Nanobody designs against SinR

The target is the bacterial HTH-type transcriptional regulator SinR.

Target sequence: MSNNFYTLLGKKIFCLRKSQKLSREKFAEIAGINDYYLGEIERGEKKASIDILLKISKTLNIKIHELLNLE

Starting nanobody, numbered sequentially along the chain: QVQLQESGGGLVQAGGSLRLSCAASGTIRDDDIPGWYRQAPGKEREFVAAIISDRILVYADSVKGRFTISRDNAKNTVYLQMNSLKPEDTAVYYCAVIVFYRGSDDVEDYWGQGTQVTVSS

The predicted pose of the binder on its target:
């Protein structure tokens, strides 16, 4: 399913990261997460834990509830 | 390959409205992310809005509630409706399609030539 929750969340993370002009490697470094794992998250291949999503939301400078709002 | 052409820019008084259009010359892949960006004089280009999978609308905080991104798939066109315009919205507006994953960030995205929007006080 190309439009499931994790696929859409991953695309949103990708979009927001790209909008900040950050490579996946640099973003992962700032967030303190594995670069390869971030790629899997963005592609919707992994169900990121809440801890990882908090790190991502902090790096994006948005609230986690805003990140998870896929409406 | 996708070519993008913006139209609809111009001069408008503060509080006014403009609608930008972006005609695409090829198919925008379902996985790719059409959107709008802008660059004001002396500033870096910044994100304005994007539409993900024809469902999720993402906006910069500075334009939320005033701008609306939409898409007409039959016309292969992406729009930006800009209401309640402010002088700080003055910029060159670019349509872009961000290519979603072919394995890295070094895949070239598609960009239009830009259209000038000038908001007078």
């Amino acid at each position: 399913m190309s439009n499931n929750f994790y696929t859409l969340l991953g695309k949103k993370i990708f979009c927001l990261r790209k909008s900040q002009k950050l490579s996946r490697e640099k973003f992962a470094e700032i967030a303190g997460i594995n670069d390869y794992y971030l790629g899997e998250i963005e592609r919707g291949e992994k169900k990121a834990s809440i801890d990882i999503l908090l790190k991502i939301s902090k790096t994006l400078n948005i609230k986690i509830h805003e990140l998870l709002n896929l409406e | 390959q996708v070519q993008l052409q913006e139209s609809g820019g111009g001069l408008v008084q503060a509080g006014g409205s403009l609608r930008l259009s972006c005609a695409a010359s090829g198919t925008i892949r379902d996985d790719d992310i059409p959107g709008w960006y802008r660059q004001a004089p002396g500033k870096e280009r910044e994100f304005v809005a994007a539409i993900i999978s024809d469902r999720i609308l993402v906006y910069a905080d500075s334009v939320k509630g005033r701008f609306t991104i939409s898409r007409d798939n039959a016309k292969n066109t992406v729009y930006l409706q800009m209401n309640s315009l402010k002088p700080e919205d003055t910029a060159v507006y670019y349509c872009a399609v961000i290519v979603f994953y072919r394995g890295s960030d070094d895949v070239e995205d598609y960009w239009g030539q830009g259209t000038q929007v000038t908001v007078s006080s």

All structures and binding outcomes here are computed predictions, not measurements.

The first design replaces nanobody CDR3 residue Y101 with proline (Y101->P) and scores level with the parent sequence, here the starting nanobody. The tyrosine lies against target F14, E42 and R43 and hydrogen bonds to E42, whereas proline only grazes R43. Those tyrosine contacts appear dispensable, but the replacement brings no advantage and is not kept.

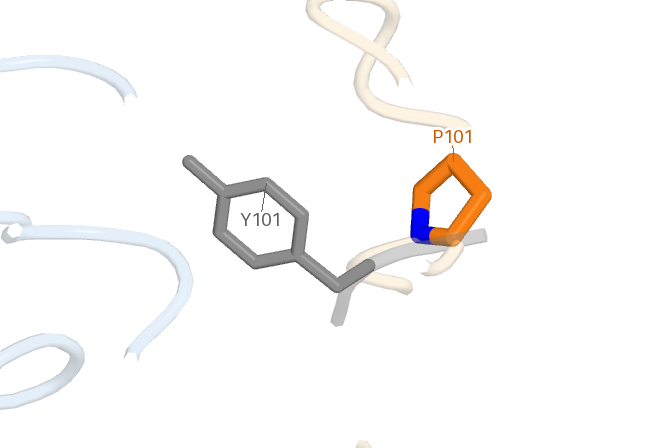
Y101->P, with no target residue near enough to draw; close-ups show the old side chain in gray, the new in orange and target residues in blue. Each close-up shows one of several predicted models, with close polar atoms joined by dashes; the text follows the consensus of the predictions, so the two can differ.

With I98->T, also in CDR3, predicted affinity is essentially unchanged. Isoleucine touches target F14 and K18, and the smaller threonine keeps only F14. Nanobody Y37 moves against K18 and I56 against target K12, which may offset the loss. The parent sequence stays as it is.

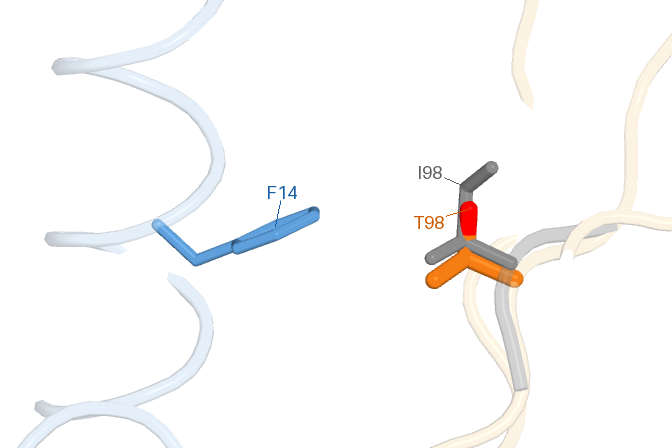
I98->T beside target F14.

F100->D in CDR3 is predicted to bind more weakly. The phenylalanine ring rests against target K11, F14, E42 and R43, while aspartate holds on to none of them. A short, charged side chain is probably a poor substitute for a broad nonpolar surface here.

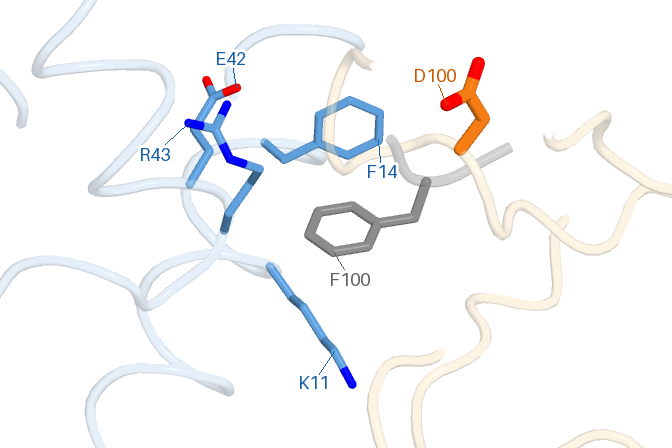
F100->D with target K11, F14, E42 and R43.

Further along CDR3, D105->Y scores below the parent sequence. Aspartate sits just within reach of target R24, and tyrosine finds no lasting partner. The ring seems to add bulk without adding useful contact.

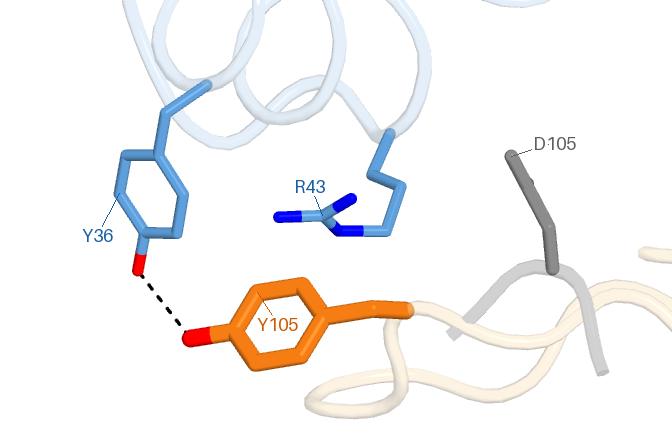
D105->Y near target Y36 and R43.

In CDR1, D30->S leaves predicted binding about where it was. Both side chains only brush target K11, so the negative charge appears to contribute little in this pose.

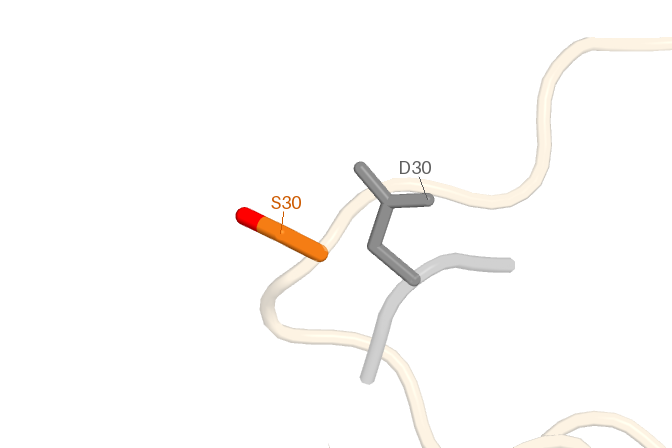
D30->S, with no target residue in drawing range.

V58->R in CDR2 makes the nanobody far less likely to bind, by the model. Valine lightly touches target L16, but with arginine the complex cannot be placed reliably, so no new contacts can be trusted. A long, charged side chain plausibly fits badly beside this hydrophobic patch.

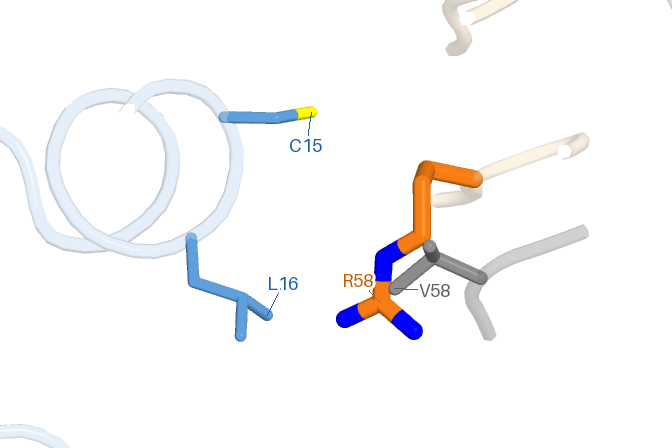
V58->R with target C15 and L16.

Predicted affinity falls with D105->W. Tryptophan trades the aspartate's marginal contact with target R24 for a place against target Y36, yet the new contact does not pay off. As with tyrosine, a large aromatic group seems hard to accommodate at this point in CDR3.

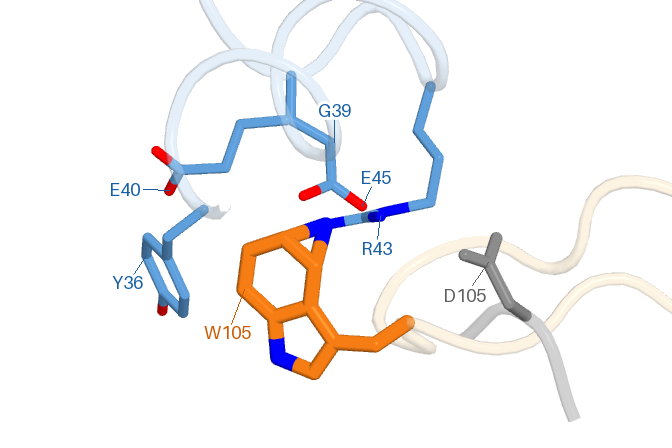
D105->W among target Y36, G39, E40, R43 and E45.

D105->S scores about the same as the parent sequence. Serine gives up the faint contact with target R24 and makes no other. Since it also removes the charge, the penalty for the aromatic replacements more likely comes from their size.

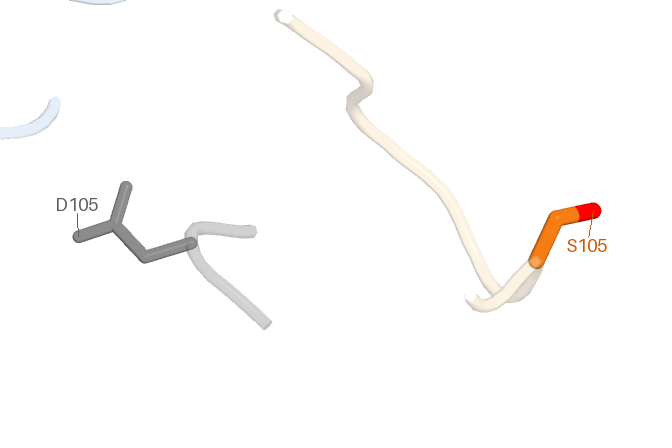
D105->S, with no target residue close enough to show.

R29->S in CDR1 makes no clear difference to predicted binding. Neither side chain engages the target consistently. Nanobody I56 picks up target K12, as it does in some other designs that score level.

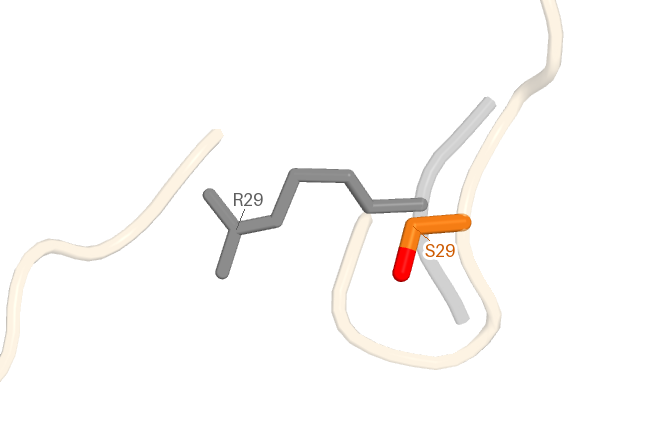
R29->S, with no target residue drawn.

The design carrying D30->E is predicted to bind more weakly. Glutamate keeps the charge and the glancing contact with target K11, and its extra length just reaches target S2. Serine is tolerated here, and these slight contacts do not explain why glutamate is not.

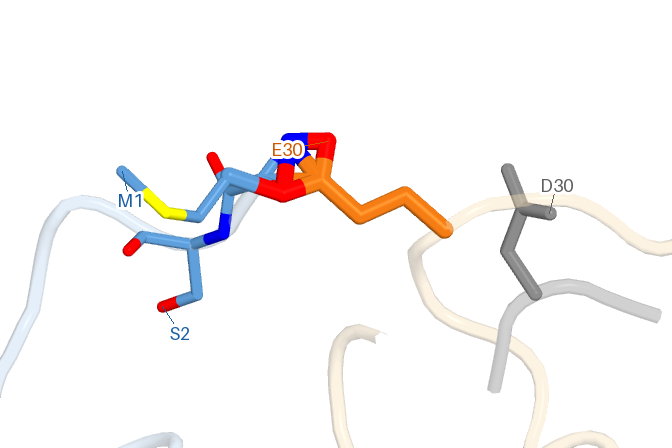
D30->E near target M1 and S2.

With S53->Y in CDR2, predicted affinity falls sharply. Serine hydrogen bonds to target K11. Tyrosine retains that bond, adds one to target N3 and lies against N3, L8 and K11, while nanobody R55 bonds to the backbone of target L70. The richer contacts do not account for the result; the ring may be too large for the site.

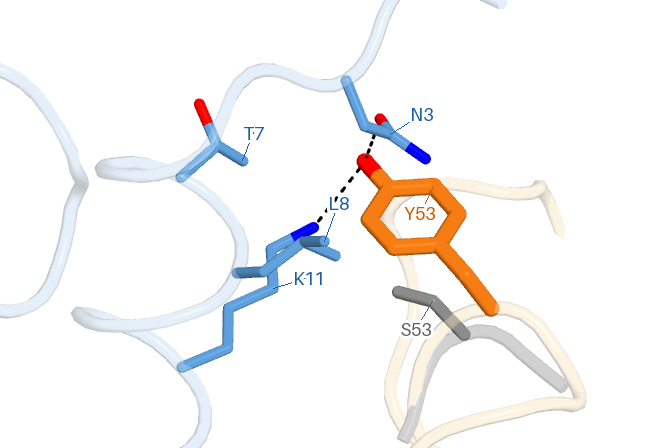
S53->Y with target N3, T7, L8 and K11.

D30->R scores on a par with the parent sequence. Like aspartate, arginine merely skims target K11. Reversing the charge has no evident cost, which argues against an important attraction between this position and the lysine.

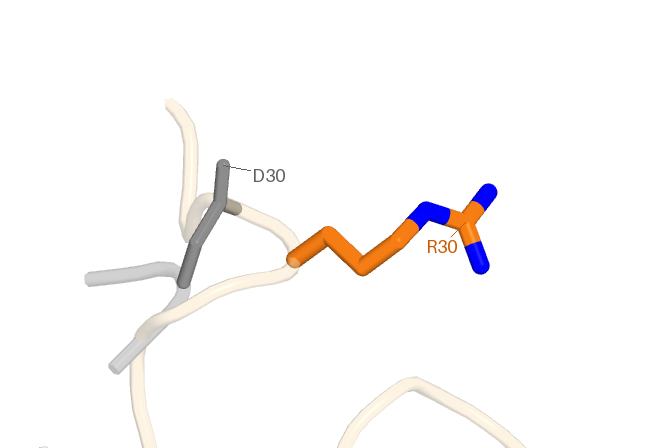
D30->R, with no target residue near enough to draw.

D106->R in CDR3 is predicted to bind more tightly. Neither residue makes a persistent contact with the target, and the only gain is nanobody I56 against target K12, also seen in neutral designs. The contacts therefore leave the result unexplained, although swapping an acid for a base in this acidic loop could alter its shape or electrostatics. This design becomes the parent sequence.

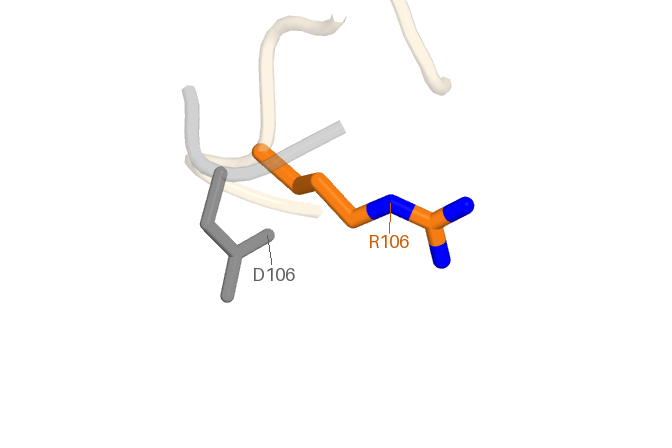
D106->R, with no target residue in drawing range.

Y59->P in CDR2 scores below this new parent sequence. Tyrosine's light touch on target S19 disappears, as does the contact between nanobody I56 and target K12. Proline lacks a backbone NH and restricts the chain, so it may distort the segment that positions I56.

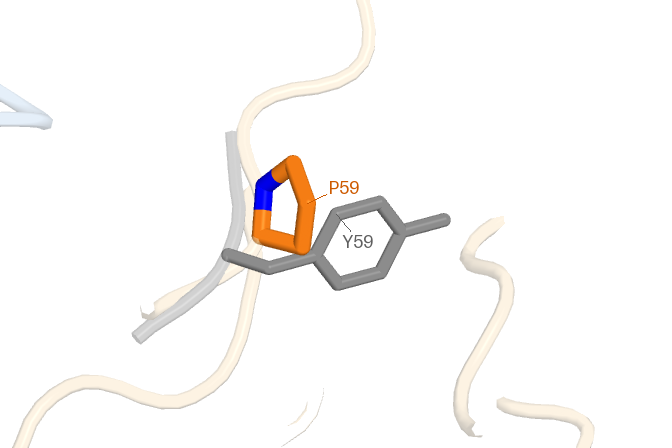
Y59->P, with no target residue close enough to show.

F100->D, now alongside R106, is predicted to bind much more weakly. Here phenylalanine contacts target F14, E42 and R43; aspartate still touches F14 and forms a salt bridge with target K11, but the pose shifts. Nanobody D105 gains bonds to target R17 and R24, while framework E46 loses target K21 and framework F47 loses target C15 and K18. In both backgrounds the ring appears to help seat the nanobody, and new salt bridges do not make up for it.

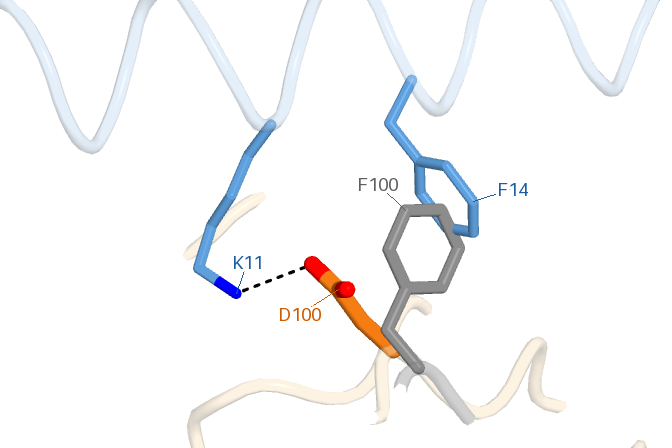
F100->D with target K11 and F14.

When I98->T is made in the R106 background, predicted affinity rises. Both residues touch target F14, but with threonine, nanobody Y37 lies against target K18 and hydrogen bonds to it. Nanobody V107 also reaches F14, though F100 loses target E42. The smaller side chain may leave room for Y37, whose hydrogen bond is not gained when the same replacement scores level in the starting nanobody. T98 joins R106 in the parent sequence.

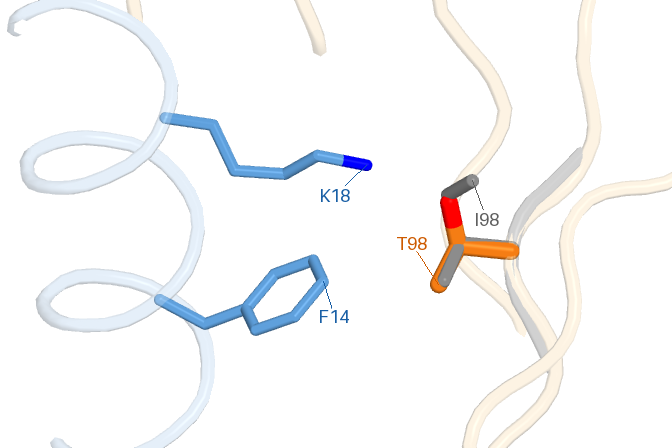
I98->T with target F14 and K18.

Y101->P in this parent sequence again has little effect on predicted binding. Neither tyrosine nor proline now has a stable partner on the target. Nanobody D105 loses its salt bridges to target R24 and R43 without an evident penalty, suggesting that they are not essential. Y101 is retained.

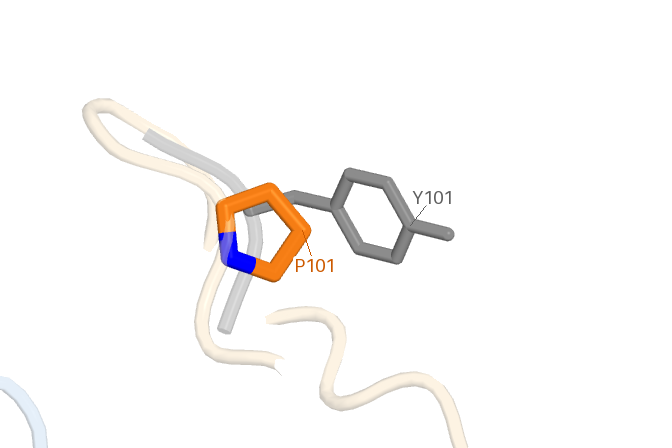
Y101->P, with no target residue drawn.

T98->S is less likely to bind, by the model. Serine still touches target F14, and nanobody I33 gains a contact with that ring, so lost partners do not explain the drop. Threonine's extra methyl group may fill the space better or steady the backbone, making it a useful middle size between serine and isoleucine.

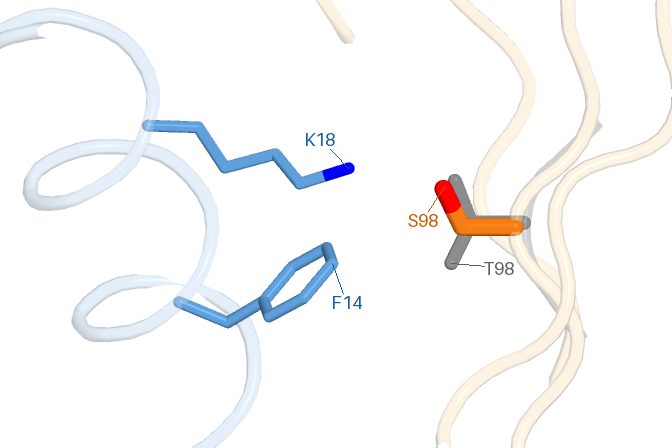
T98->S with target F14 and K18.

V107->P in CDR3 scores above the parent sequence. Proline keeps valine's contact with target F14. Nanobody D105 gains a backbone hydrogen bond to target R24 and a contact with target Y36, and nanobody D30 bonds to target N3, while nanobody S104 loses a backbone bond to target R43. Proline may hold the loop in a shape that suits this surface, and the replacement is kept.

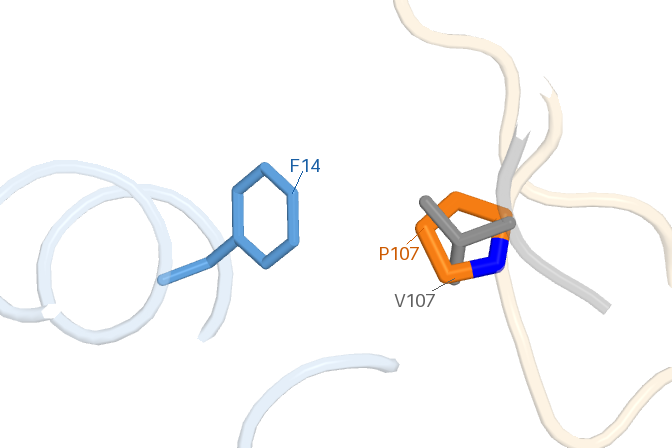
V107->P beside target F14.

The best design overall combines D106->R, I98->T and V107->P. It is predicted to bind far more tightly than the starting nanobody, with a confidently modelled interface.

Final sequence: QVQLQESGGGLVQAGGSLRLSCAASGTIRDDDIPGWYRQAPGKEREFVAAIISDRILVYADSVKGRFTISRDNAKNTVYLQMNSLKPEDTAVYYCAVTVFYRGSDRPEDYWGQGTQVTVSS

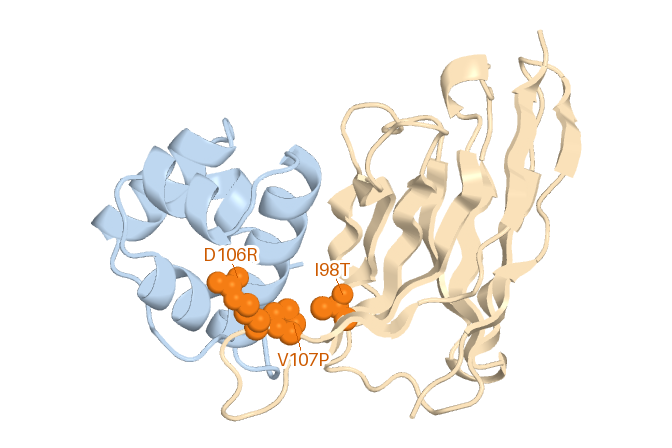
The final complex, with the target in pale blue, the nanobody in pale orange and side chains that differ from the start as orange spheres.

The predictions favor a binder that covers the target helix bearing K11, F14, C15 and K18. Around target F14, they prefer the aromatic ring of nanobody F100, a medium-sized threonine at 98 and a proline at 107. Nanobody I33, F47, I52, I56 and V58 supply nonpolar cover for target C15 and its neighbors, although only position 58 among these is tested.

Polar contacts surround this core in the final model. Nanobody D31 pairs with target K11, Y37 and D109 with target K18, E46 with target K21, and D105 with target R24 and R43. Arginine is favored over aspartate at nanobody position 106, where it ultimately forms a salt bridge with target E25 despite lying near the like charge of target R24.

The predictions disfavor aspartate at nanobody position 100, large aromatics at 53 and 105, arginine at 58, proline at 59, serine at 98 and glutamate at 30. Positions 29 and 101 tolerate the replacements tried. Extra contacts alone do not promise tighter predicted binding, and a replacement that is neutral in one parent sequence can help in another.